The surface we are looking at is a largely hydrophobic patch, built mostly from beta strands, on the sporulation protein YqfC of Amedibacillus dolichus. The binder covering it is a nanobody.

Here is the target sequence: MRAYSAMVKRILLHRGESVLSIHNNKILLEHYEQILFISTNRVKVVTDAAEIEFVGEHIQVLALEKNELLMEGILSQVRFQHVQ

And here is the starting nanobody: QVQLQESGGGLVQPGGSLRLSCAASGFEFIILVAGWFRQAPGKEREFVAASLTVVGRTNYADSVKGRFTISTDNAKNTVYLQMNSLNSGDTAVYYCAAILRYSGGDLRRAKYDYWGQGTQVTVSS

Residues are numbered sequentially along each chain, not by an antibody scheme. Every structure and every change in binding is a model's prediction, not a measurement.

The patch has two stretches. Along the first, target Q34 to S39, lie the binder's F29, I30 and L32 from CDR1 and R101, Y102 and S103 from CDR3. Along the second, target V61 to E65, lie the binder's L52, V54, V55 and R57 from CDR2. Each mutant is made from, and compared with, the best design so far, which we call the parent.

## Mutant 1: R101D

We begin in CDR3 with R101D, which gives a far poorer predicted binder. In the parent, the arginine lies against target Q34 and L36; with aspartate, the nanobody cannot be placed reliably. A short, charged side chain is probably a poor substitute for arginine's long aliphatic stem beside a leucine.

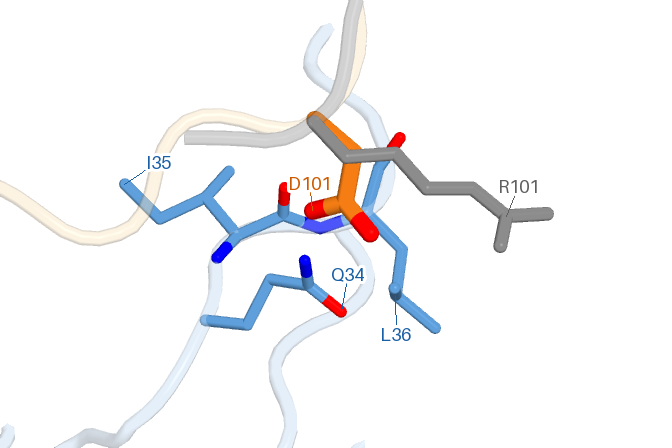
R101D laid onto the parent's pose, with the old side chain in gray, the new one in orange and target Q34, I35 and L36 in blue. Throughout, dashed lines are the polar contacts of just the one model drawn; the text follows the consensus of the predictions, so the two can differ.

## Mutant 2: R57L and L100P

Pair R57L in CDR2 with L100P in CDR3, and the predicted effect is strongly negative. The parent's R57 hydrogen-bonds to the backbone of target L64 and forms a salt bridge with E65, while its L100 grazes target I35 and L36. The mutant has no dependable pose. Leucine cannot supply arginine's polar bonds, and proline may distort CDR3, so either could be responsible.

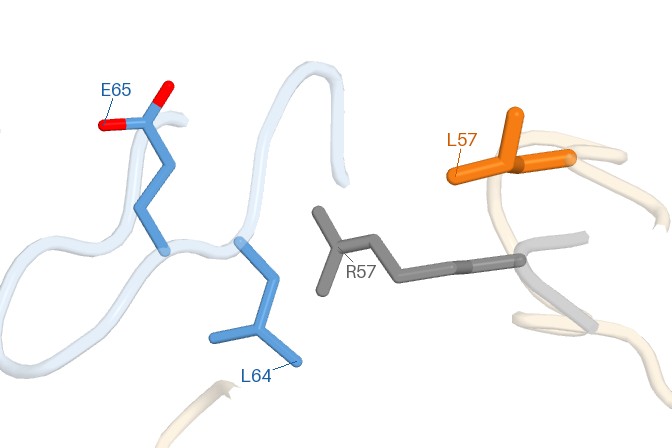
R57L beside target L64 and E65.

## Mutant 3: R57N and S103P

R57N with S103P underperforms badly in silico. Asparagine is neutral and shorter than arginine, so it cannot keep the salt bridge to target E65. In CDR3, proline replaces a serine that hydrogen-bonds to target Q34, and it also constrains the backbone. No clear binding mode emerges, and we cannot apportion the blame.

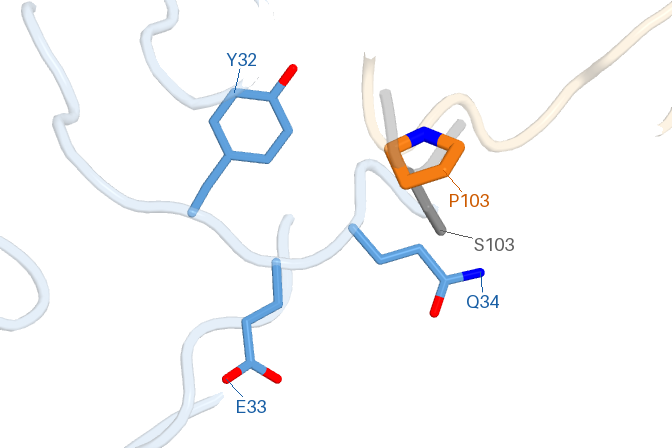
S103P near target Y32, E33 and Q34.

## Mutant 4: V54H and Y102L

V54H in CDR2 and Y102L in CDR3 make a much poorer predicted binder. In the parent, V54 rests on target V61, while Y102 spans target I35 and L64 and shares a backbone hydrogen bond with I35. The mutant's placement is uncertain. Histidine may be too polar for its site, or leucine too short to bridge the stretches.

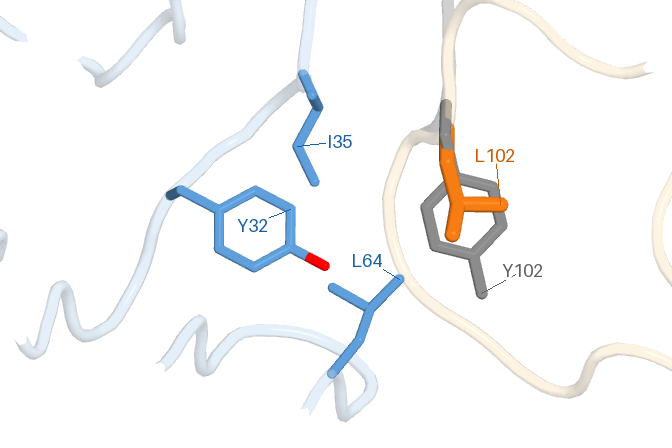
Y102L with target Y32, I35 and L64.

## Mutant 5: F29L and Y102F

For F29L with Y102F, the predicted effect is large and negative. The parent's F29, in CDR1, sits against target F37 and S39, and leucine gives up that pairing of aromatic rings. Binder position 102 loses only a hydroxyl. Both mutations keep hydrophobic side chains, yet no convincing pose remains, which suggests that hydrophobicity alone is not enough.

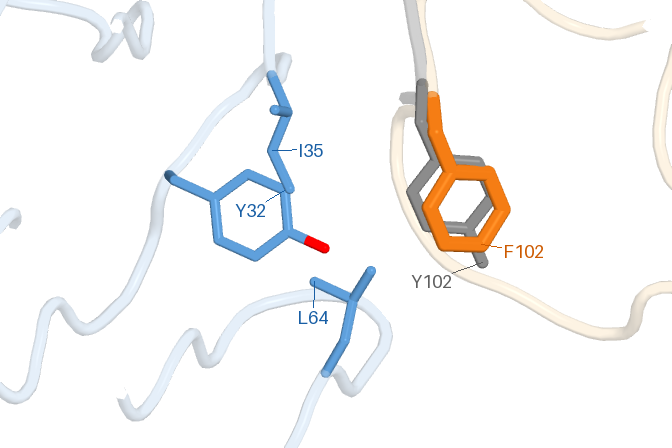
Y102F next to target Y32, I35 and L64.

## Mutant 6: V33I and R109Y

With V33I in CDR1 and R109Y in CDR3, the mutant outperforms the parent in silico. Neither position touches the target consistently, before or after. Elsewhere, binder F29 gains contact with target I38, and binder R101 lets go of target Q34. The loops may settle differently, but the contacts do not explain the gain or tell us which mutation matters. Both are carried forward in the new parent.

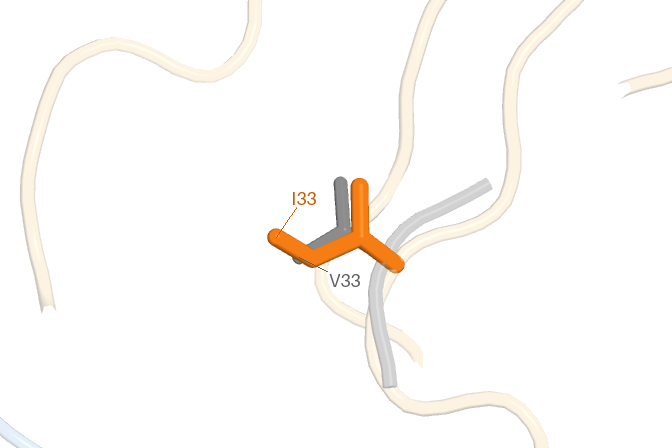
V33I, with no target residue close enough to draw.

## Mutant 7: Y102W

Y102W on its own yields a far poorer predicted binder. Tryptophan keeps the backbone hydrogen bond to target I35 and the contact with L64, but no longer nestles against I35. Binder F29 and L32 also lose touch with target I38. The larger ring seems to fit poorly, with consequences that reach CDR1.

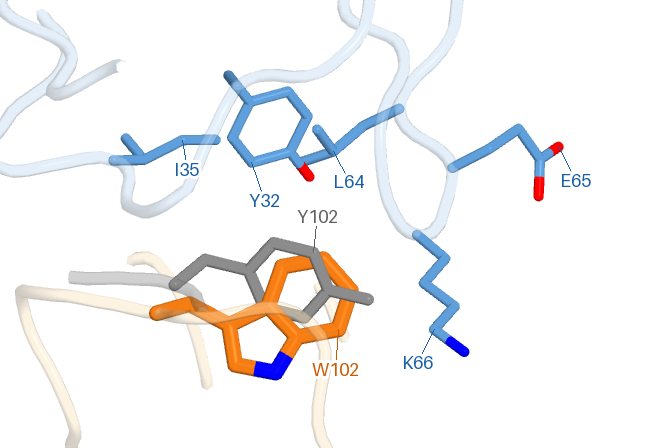
Y102W among target Y32, I35, L64, E65 and K66.

## Mutant 8: L32F

Now take L32F in CDR1, which underperforms in silico by a wide margin. The parent's leucine fits against target I35 and I38, whereas the mutant finds no reliable position. Phenylalanine is also hydrophobic, so the likely problem is shape: a broad, rigid ring where a smaller, branched side chain fits.

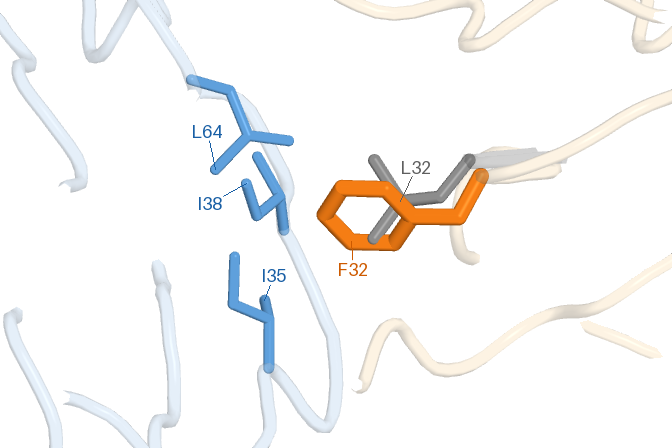
L32F facing target I35, I38 and L64.

## Mutant 9: I30Y and V55A

I30Y in CDR1 together with V55A in CDR2 has a negative predicted effect. Tyrosine preserves the isoleucine's backbone hydrogen bond and packing with target I38. Alanine, though, only brushes target L64, where valine covers A63 and L64. Binder Y102 picks up target Y32. The thinner packing at binder position 55 is a plausible cause, although it is not tested alone.

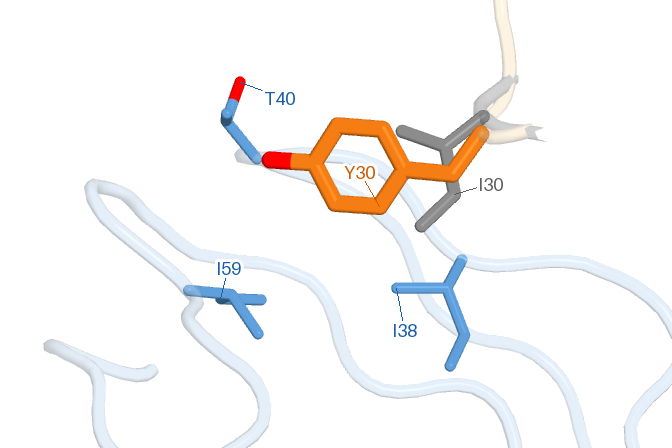
I30Y near target I38, T40 and I59.

## Mutant 10: Y102S

The single mutation Y102S makes a much poorer predicted binder. The ring that spans target I35 and L64 is gone, and so is any trustworthy pose. Serine could in principle make the same backbone hydrogen bond, so we can infer that the tyrosine side chain itself matters.

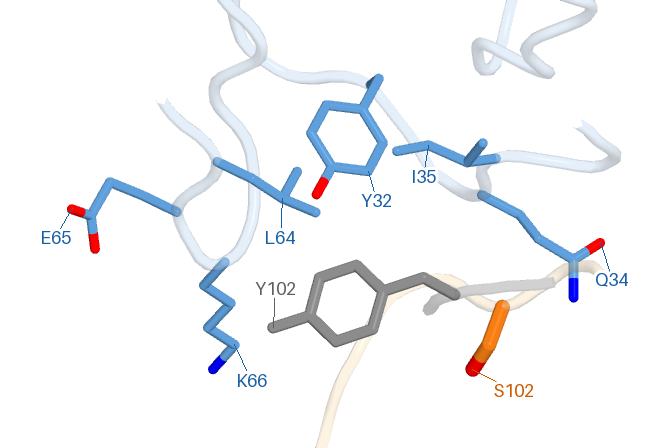
Y102S laid onto the parent's pose, with target residues including I35 and L64.

## Mutant 11: I30S and Y102G

Combining I30S with Y102G, we see a strongly negative predicted effect. In the parent, these residues pair backbone to backbone with target I38 and I35, respectively, and pack against them. The mutant cannot be positioned with confidence. Losing the ring may suffice, as Y102S suggests, but the small, polar residue in CDR1 could contribute.

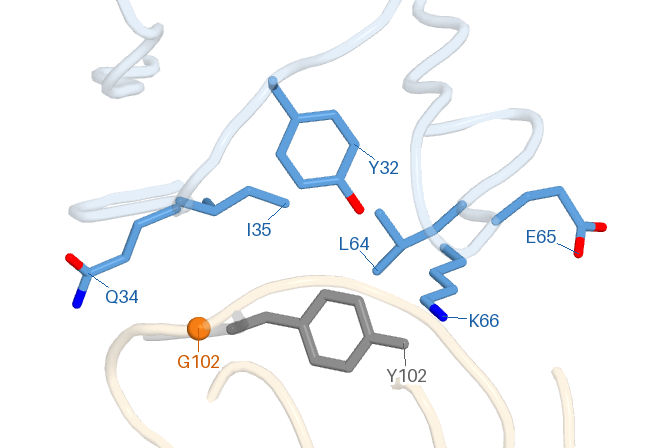
Y102G with nearby target residues, including Y32, I35 and L64.

## Mutant 12: V54T and R101Y

The mutant carrying V54T and R101Y greatly underperforms in silico. Threonine stays on target V61 but drops the contact that this parent's valine makes with target L64. Tyrosine, like the arginine before it, leans on target L36. A hydroxyl in the hydrophobic CDR2 site may be costly, though such modest contact changes do not fully explain so large a fall.

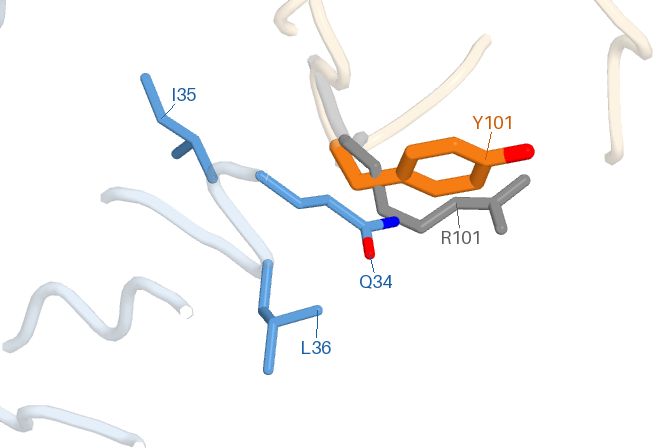
R101Y alongside target Q34, I35 and L36.

## Mutant 13: F29L and L32E

F29L and L32E, both in CDR1, produce a far poorer predicted binder. The pose shifts. Binder residue 29 leaves target F37, I38 and S39 for Q34. Binder residue 32 leaves target I35 and I38 to lie against target Y32 and L64, hydrogen-bonding to that tyrosine.

Binder I30 moves its backbone pairing from target I38 to I35, and binder R101 loses target L36. One reading is that the loop slides along the strand to avoid burying a charge between isoleucines, although the missing aromatic ring may also loosen it.

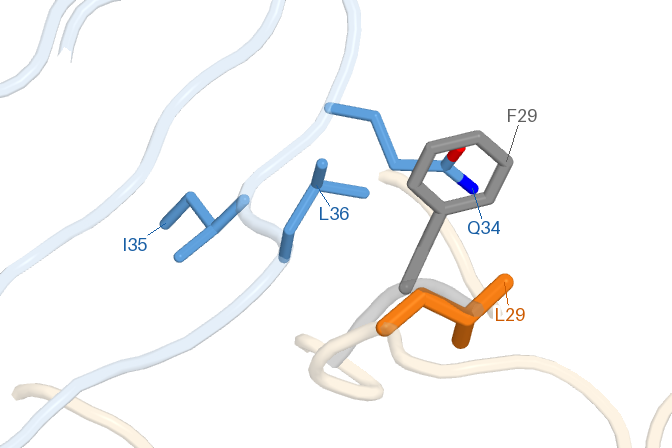
F29L with the parent laid onto the new pose, beside target Q34, I35 and L36.

## Mutant 14: V55A and Y102F

When V55A comes with Y102F, the predicted effect is negative. Alanine again loses target A63 and only skims L64. Phenylalanine retains tyrosine's contacts, including the backbone hydrogen bond, and adds target Y32. Suspicion therefore falls on V55A, shared with mutant 9, but we cannot rule out a role for the lost hydroxyl.

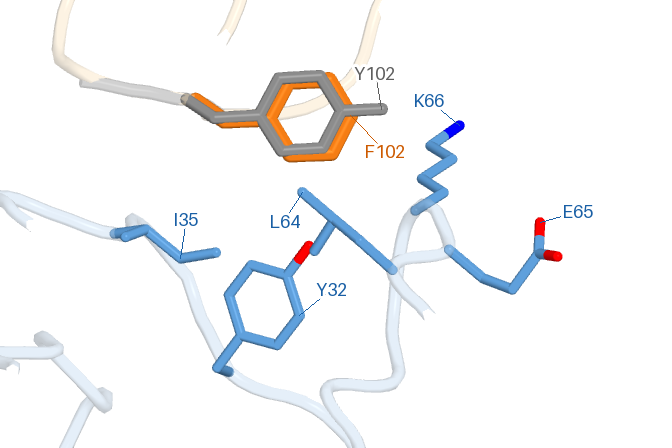
Y102F surrounded by target Y32, I35, L64, E65 and K66.

## Mutant 15: I30V and V55I

I30V plus V55I underperforms sharply in silico. Valine keeps the backbone hydrogen bond with target I38 but loses the packing against it, while isoleucine still covers target A63 and L64. Binder R101 and Y102 gain target Q34 and Y32, respectively, so added contacts need not mean improvement. The cost may come from a gap at binder position 30 or crowding at 55.

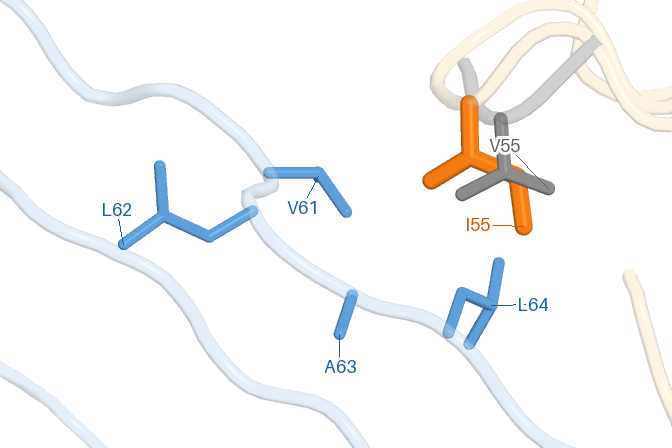
V55I against target V61, L62, A63 and L64.

## Mutant 16: G105R

G105R, in CDR3, gives a poorer predicted binder. Neither glycine nor arginine makes lasting contact with the target, so the contacts offer no explanation. Perhaps the loop relies on backbone angles that glycine adopts more easily.

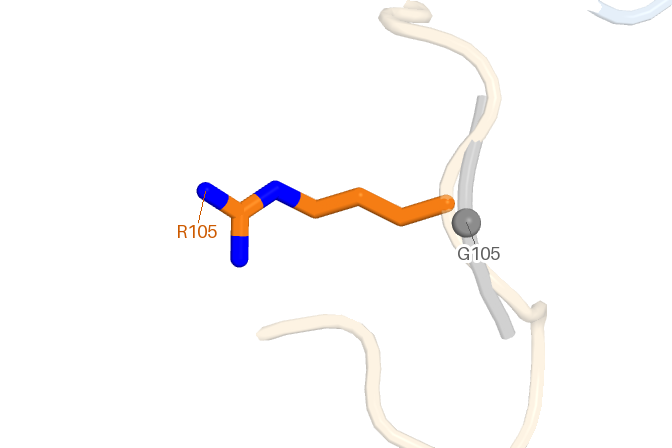
G105R, with no target residue near enough to show.

## Mutant 17: I99D

For I99D, also in CDR3, the predicted effect is positive. Neither the isoleucine nor the aspartate steadily engages the target. Exchanging a hydrophobic side chain for a small, charged one may influence the loop's shape, but that is conjecture. The mutation is carried forward.

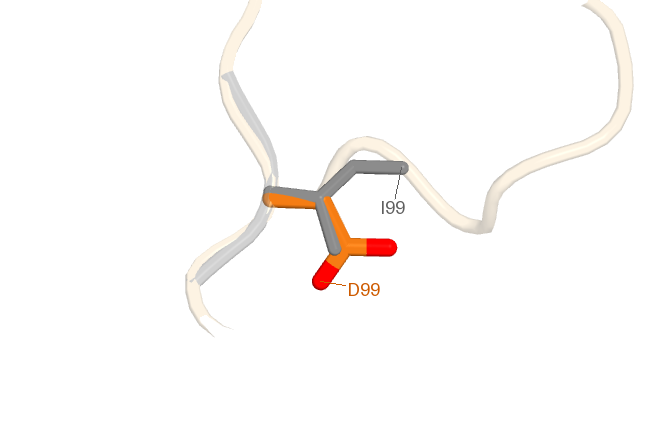
I99D, with no target residue within drawing range.

## The resulting design

The best design carries V33I, R109Y and I99D, and it is a far better predicted binder than the start, with a confidently modelled interface.

Its sequence is: QVQLQESGGGLVQPGGSLRLSCAASGFEFIILIAGWFRQAPGKEREFVAASLTVVGRTNYADSVKGRFTISTDNAKNTVYLQMNSLNSGDTAVYYCAADLRYSGGDLRYAKYDYWGQGTQVTVSS

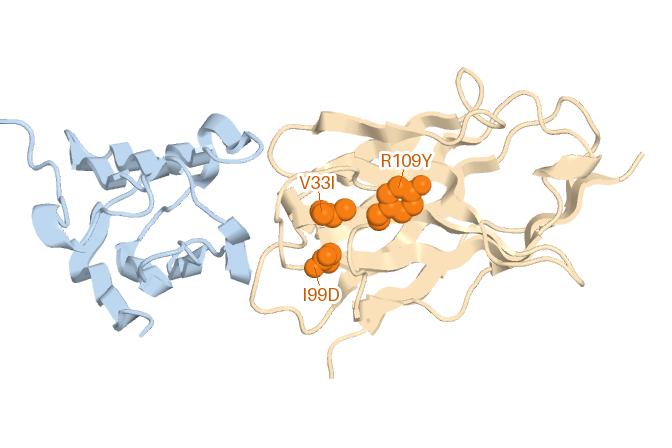
The whole final complex, with the target in pale blue, the binder in pale orange and the side chains that differ from the start as orange spheres.

So what does this target want from a binder? The predictions favor backbone pairing with its strand, from binder I30 to target I38 and from binder Y102 to target I35, supported by closely fitted side chains. Single mutations give the clearest evidence: tyrosine at binder position 102 is preferred to tryptophan or serine for spanning target I35 and L64. Leucine at binder 32 is preferred to phenylalanine against target I35 and I38, and arginine at binder 101 to aspartate over target L36.

Paired mutations argue, less decisively, for keeping the binder's aromatic F29 on target F37, its isoleucine at 30 and its valines at 54 and 55, which join the untested L52 over target V61, A63 and L64. They also support binder R57 for the salt bridge to target E65, and binder S103 for the hydrogen bond to target Q34.

The predictions disfavor shrinking or enlarging the core hydrophobic residues, adding polarity among them, or placing arginine at binder 105, and both mutants with a CDR3 proline fare poorly. What they favor is keeping the contacting side chains intact and varying loop positions that make no steady contact with the target, as with I33, D99 and Y109 in this binder.